User: The target is a bacterial plasmid stabilization protein.

Target sequence: MKLQWAETAKNDLVAIREFIAEDNPEVAKSWIDRLRKKARDIVRQPLAGRRVPELSRDDIREVLERNYRIVYQVHSDIISILTVFESHRLLPVENISKP

Starting binder: SIDEEFNRLLDRDVREIYRYYKAIRAASGSSSEEERARIRREYRELKRESEKLMYKLLDMEDEEQ

Folding the sequences together gives this model.
Amino acid sequence: MKLQWAETAKNDLVAIREFIAEDNPEVAKSWIDRLRKKARDIVRQPLAGRRVPELSRDDIREVLERNYRIVYQVHSDIISILTVFESHRLLPVENISKP
Amino acid sequence: SIDEEFNRLLDRDVREIYRYYKAIRAASGSSSEEERARIRREYRELKRESEKLMYKLLDMEDEEQ
């Protein structure tokens, strides 16, 4: 299985890094490292993530890293990271592609 | 490796973001409008270039998997 980052997820990481780094560069680095590692771990167990509760989709799952949700899609031999955001926020449904 | 390159870029860029943000705050009370505009422009340019490199490295990370 291969891991891909959707354009929206890449933009999410950039925004998270920028927001945190303006106040705390070491924390920003740590969070980006943590989120990347969690995403790479999905390849080992693609079905370990739970279904996204806001959606009725079997092919879209999530894993949690502290207060962040990493939402991904499984299709063929590809894991696509669709978005990364804080769990208290609304799911950005516009970042989720249709089947 | 791509991971080593990513870590090096990330470490450099988070420090530069912090430095520029602090410079913007420091300039707000004592610098000319021209100087403030220059610092903000340089910050936008840094962020744009850093974003491009981060995207490239994230795309290359798939190839390492």

Model: All structures and binding effects here are model predictions, so experiments might show something different.

User: The first round is Ser50Phe + Met54Leu. How does it fare?

Model: It scores far below the start, which remains the incumbent. Originally, binder Ser50 hydrogen-bonds to target Arg17, while Met54 rests against target Leu13, Val14 and Arg17. The variant has no reliable placement. Phenylalanine cannot make serine's bond and may crowd the site, but either mutation could be responsible.

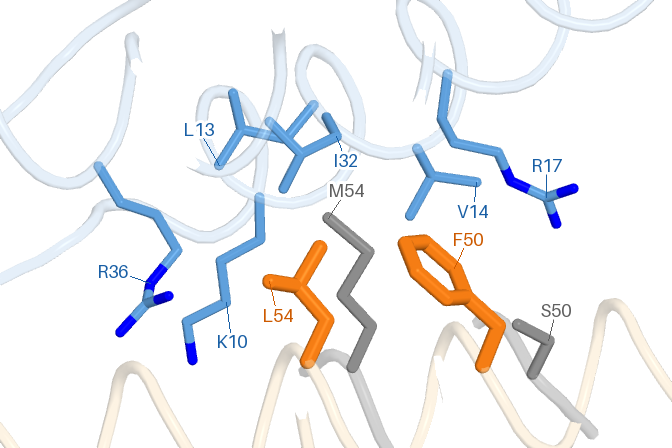
Ser50Phe + Met54Leu near target Leu13, Val14 and Arg17, with old side chains gray, new ones orange and target residues blue. Dashes in these pictures mark polar contacts in a single prediction; the text goes by what most predictions agree on, which may be fewer bonds.

User: What about Leu10Met + Asp11Glu?

Model: It scores about level, so the incumbent stays. Binder Met10 keeps leucine's contacts with target Arg17 and Ile32 but not Lys29, which Glu11 touches as aspartate does. Elsewhere, new hydrogen bonds may offset lost salt bridges.

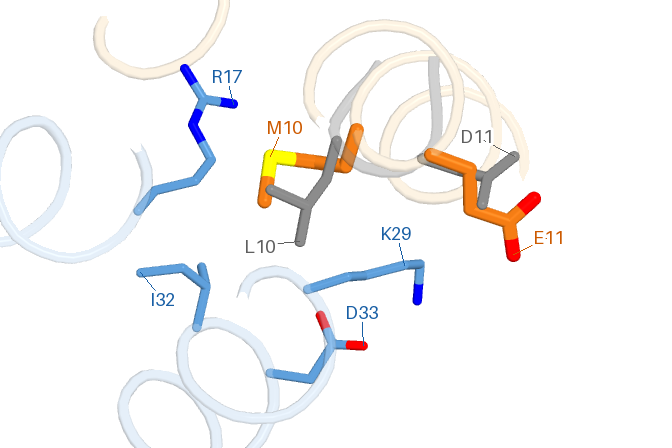
Leu10Met + Asp11Glu beside target Arg17, Lys29 and Ile32.

User: And Ile17Leu + Lys47His?

Model: That scores far below the incumbent. Binder Ile17 normally meets target Glu18, Ala21 and Glu22, and Lys47 also touches that Glu18. Altered branching or lost positive charge might matter, but the predicted placement is too uncertain to tell.

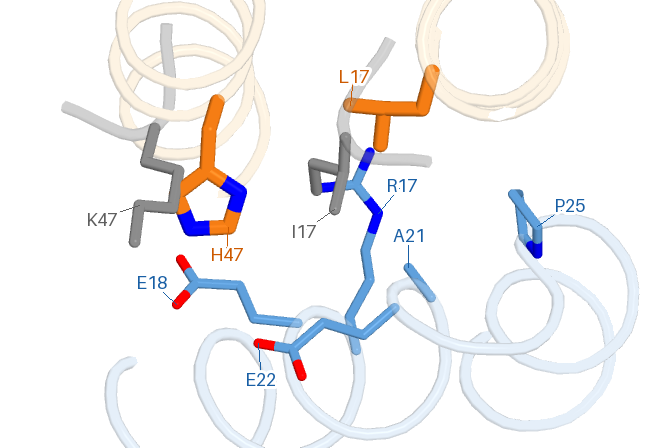
Ile17Leu + Lys47His beside target Glu18, Ala21 and Glu22.

User: How does Phe6Gln + Met54Gly do?

Model: It also scores far below, with no dependable binding geometry. In the incumbent, Phe6 covers target Ile32 and Arg36, and Met54 covers target Leu13, Val14 and Arg17. Both replacements remove hydrophobic surface, and glycine may also loosen the binder's second helix.

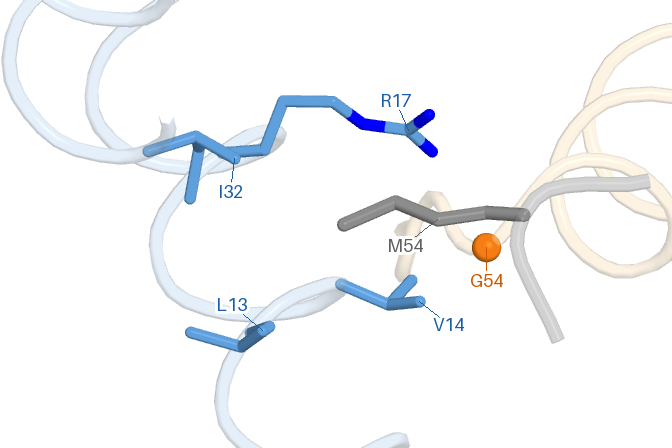
Met54Gly, overlaid on the earlier design's pose, near target Leu13, Val14 and Arg17.

User: Next is Phe6Leu + Tyr55Lys.

Model: This scores above the incumbent and replaces it. Binder Tyr55 lies along target Glu7, Lys10, Asn11 and Val14. Lysine still reaches all of them, hydrogen-bonding to Asn11 and adding a salt bridge to Glu7. Binder Leu6 gives up phenylalanine's contacts, while binder Leu10 gains a backbone hydrogen bond to target Arg17. The charge pairing plausibly helps, though neither mutation is tested alone.

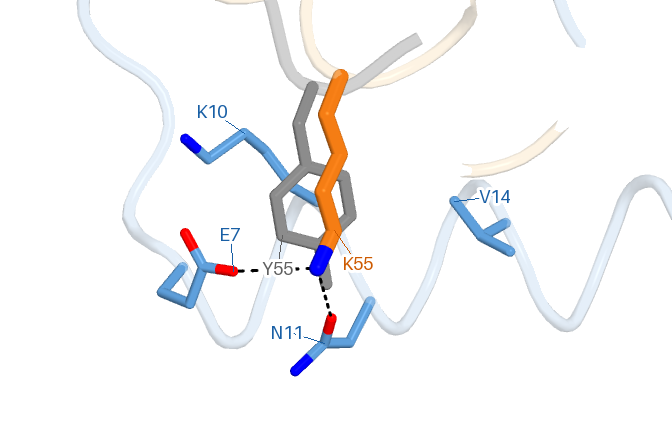
Tyr55Lys among target Glu7, Lys10, Asn11 and Val14.

User: What happens with Val14Arg + Ile17Gln?

Model: The pair scores far below the new incumbent. Binder Val14 and Ile17 together cover target Arg17, Ala21, Glu22 and Pro25. Of these, the replacements touch only Pro25, and the binder shifts. The new arginine pairs with target Glu26, apparently too little compensation.

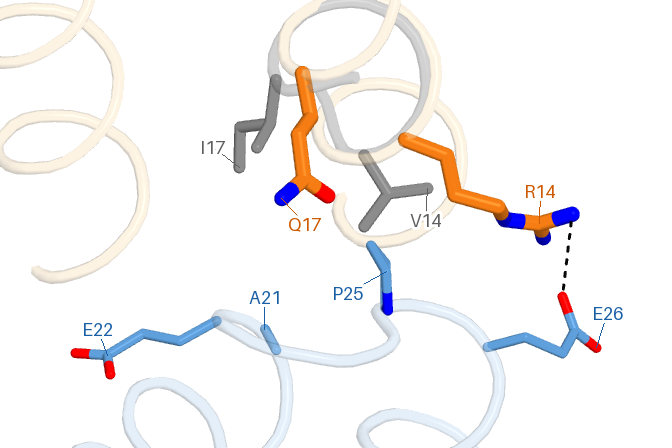
Val14Arg + Ile17Gln near target Ala21, Glu22, Pro25 and Glu26, with the old binder overlaid on the new pose.

User: And Asp11Glu + Leu58Arg?

Model: It scores far below and cannot be placed reliably. In the incumbent, Asp11 pairs with target Lys29, and Leu58 nestles among target Trp5, Lys10, Leu13 and Arg36. Since Asp11Glu is tolerated in round two, the likelier cause is arginine entering a hydrophobic patch flanked by positive charges.

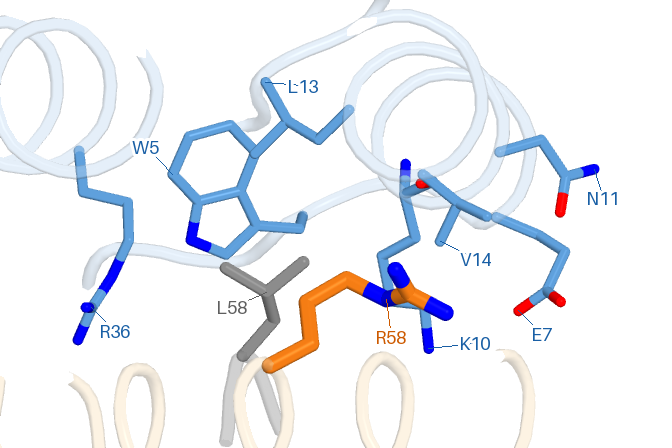
Leu58Arg, overlaid on the earlier design's pose, near target Trp5, Lys10, Leu13 and Arg36.

User: What does Glu51Lys + Lys55Ile do?

Model: It roughly ties and is not kept. Binder position 51 touches target Val14 with either charge. Ile55 still meets target Lys10 and Val14 but loses the polar links to Glu7 and Asn11. New contacts from the binder's tail to target Leu3 and Lys10 may compensate.

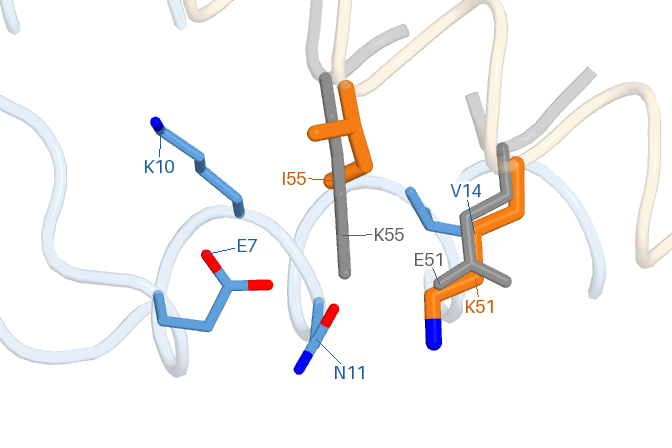
Glu51Lys + Lys55Ile beside target Glu7, Lys10, Asn11 and Val14.

User: How about Arg15Trp + Lys47His?

Model: This one scores below the incumbent. Binder Trp15 leans on target Pro25 and Glu26, which arginine only grazes, and His47 adds a hydrogen bond to its existing partner, target Glu18. These added contacts do not explain the decline.

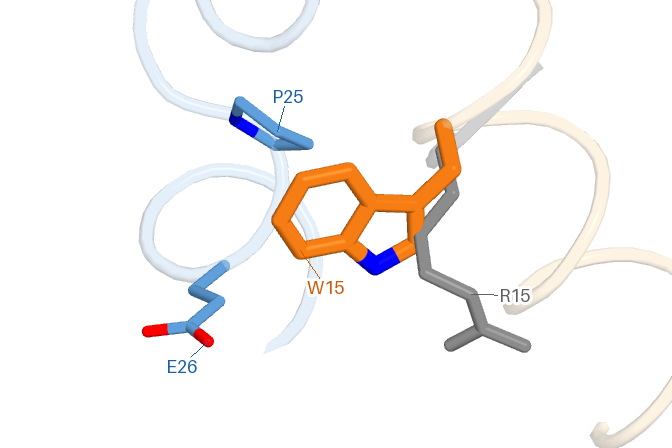
Arg15Trp beside target Pro25 and Glu26.

User: Next comes Leu10Val + Gln65Asn.

Model: It scores far below. Binder Val10 scarcely reaches target Arg17, losing leucine's packing and backbone hydrogen bond, while Asn65 makes fuller contact with target Lys2. Valine's shorter reach and poorer fit in helices may be the cost.

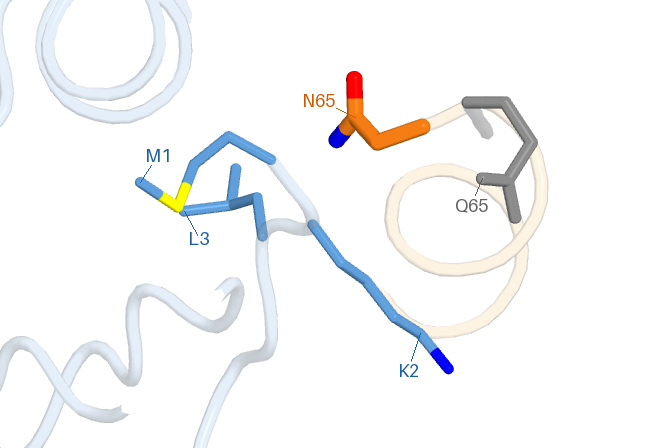
Gln65Asn near target Met1, Lys2 and Leu3.

User: And Leu10Phe + Tyr43Gln?

Model: Again the variant scores far below. Binder position 10 trades target Arg17 for Lys29, and Gln43 lacks tyrosine's hydrogen bond to target Glu22. Binder Val14 and Ile17 also leave target Ala21, suggesting a poorly seated first helix.

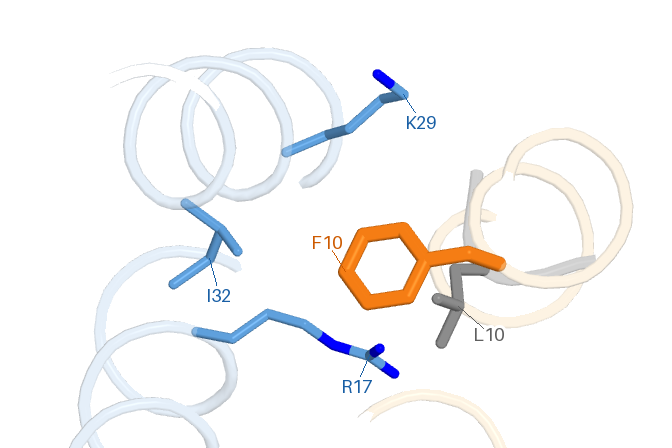
Leu10Phe near target Arg17, Lys29 and Ile32.

User: What about Asp13Glu + Gln65Trp?

Model: It scores far below the incumbent. Binder Glu13 turns a marginal contact with target Arg17 into a salt bridge, and position 65 moves from near target Lys2 onto Arg40. However, the binder shifts and its Val14 loses target Arg17 and Ala21, which may outweigh those gains.

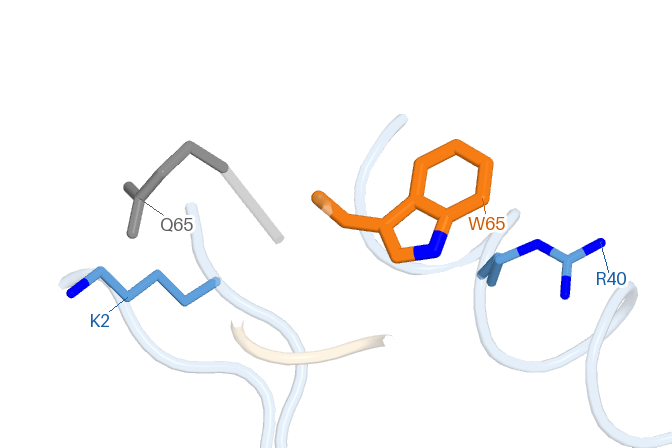
Gln65Trp with target Lys2 and Arg40.

User: How does Lys55Leu + Gln65His fare?

Model: This round scores far below too. Binder Leu55 touches target Lys10, Asn11 and Val14 without lysine's salt bridge or hydrogen bond, while His65, like glutamine, only brushes target Lys2. Lost polar links cannot be the whole explanation, because the Ile55 variant also lacks them and holds level.

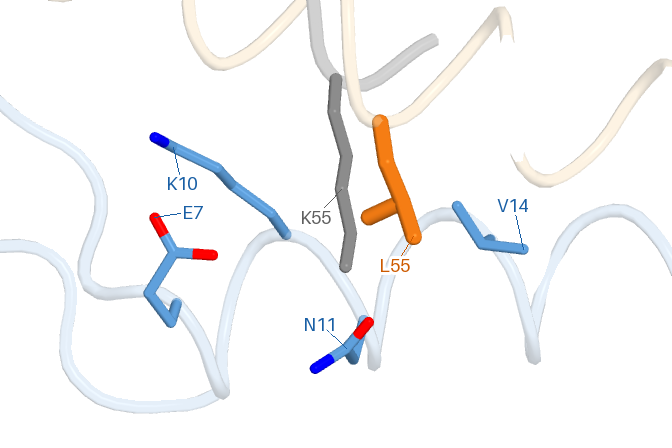
Lys55Leu among target Glu7, Lys10, Asn11 and Val14.

User: And Ile17Met + Tyr21Lys?

Model: It scores about even, leaving the incumbent in place. Binder Met17 keeps target Ala21 and exchanges Glu22 for Glu18. Binder Lys21 retains tyrosine's contact with target Glu22 and adds a salt bridge, with no evident net benefit.

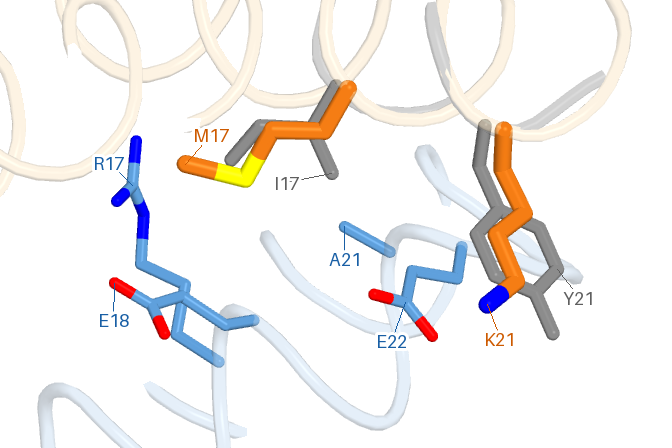
Ile17Met + Tyr21Lys beside target Glu18, Ala21 and Glu22.

User: What comes of Val14Asn + Asp62Ala?

Model: It scores above the incumbent and takes its place. Binder Asn14 preserves valine's contacts with target Ala21 and Pro25 while hydrogen-bonding to Arg17. Binder Ala62 touches target Leu3, giving up aspartate's contacts with target Gln4 and the Trp5 backbone. Binder Asn7 also gains a hydrogen bond to target Arg36. A compact polar residue seems to suit position 14, though either mutation could drive the gain.

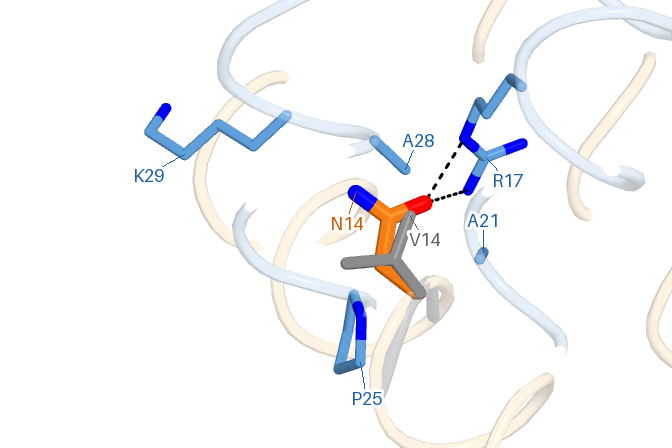
Val14Asn near target Arg17, Ala21 and Pro25.

User: Next is Asn7Ile + Tyr21Phe.

Model: It scores about the same and is not carried forward. Binder Ile7 loses the hydrogen bond to target Arg36, while Phe21 lies against target Glu22 as tyrosine does. Neither that bond nor the tyrosine hydroxyl appears essential.

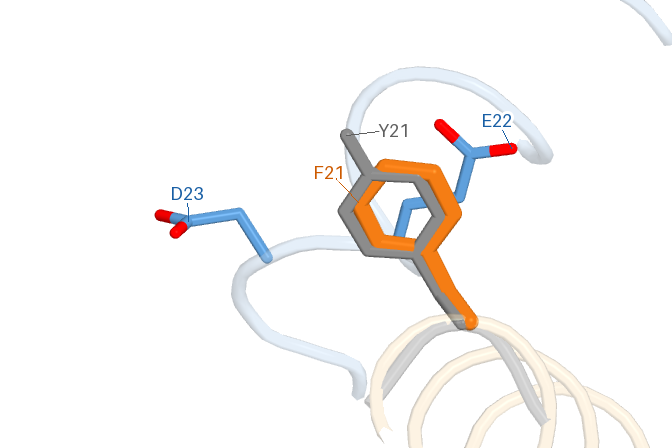
Tyr21Phe beside target Glu22 and Asp23.

User: And Met54Leu + Lys55Leu?

Model: The pair scores far below the incumbent. Binder Leu54 keeps target Val14 and Ile32 but loses Leu13 and Arg17, perhaps lacking methionine's flexible reach. Binder Leu55 touches target Lys10 and Val14 but drops the links to Glu7 and Asn11. Both losses may contribute.

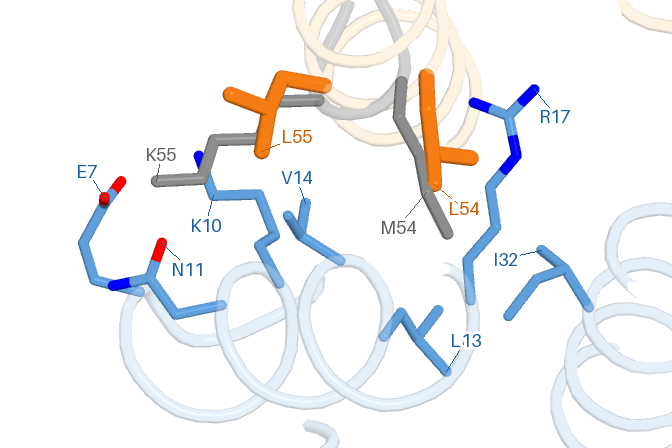
Met54Leu + Lys55Leu near target Glu7, Asn11, Leu13, Val14 and Arg17.

User: Which design is best overall?

Model: The one carrying Phe6Leu + Val14Asn + Tyr55Lys + Asp62Ala. It scores far above the start, with a confidently predicted interface.

Its sequence: SIDEELNRLLDRDNREIYRYYKAIRAASGSSSEEERARIRREYRELKRESEKLMKKLLDMEAEEQ

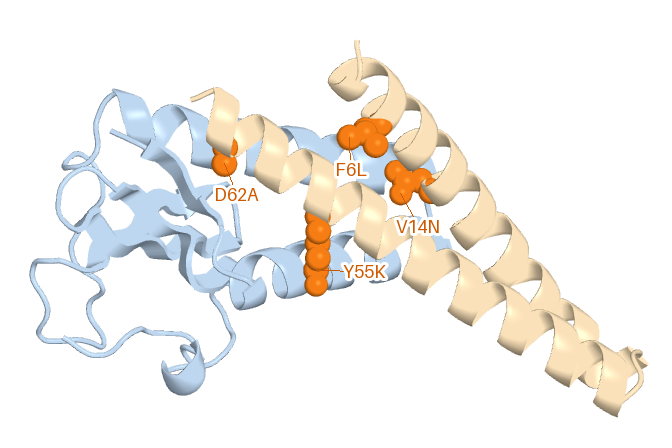
The final complex, with the target pale blue, the binder pale orange and side chains that differ from the start as orange spheres.

User: What does this target want from a binder?

Model: Mutations come in pairs here, so individual preferences are inferences. On the binder's second helix, the predictions favor flexible, hydrophobic Met54 and nonpolar Leu58 over the patch around target Leu13. Charged partners surround them: binder Lys55 for target Glu7, Asp59 for target Lys10, and Glu61 for target Arg36 and Arg40.

They also favor hydrogen bonds to target Arg17 from binder Asn14, Ser50 and the Leu10 backbone. Nearby, binder position 17 suits isoleucine or methionine against target Ala21, and binder Tyr43 supplies a hydrogen bond to target Glu22. Binder positions 7, 21 and 51 look more tolerant.

The predictions disfavor variants with valine or phenylalanine at binder position 10, arginine at 14 or 58, leucine or glutamine at 17, histidine at 47, phenylalanine at 50, leucine or glycine at 54, or leucine at 55. They also disfavor gaining a salt bridge at the price of shifting the binder off target Ala21.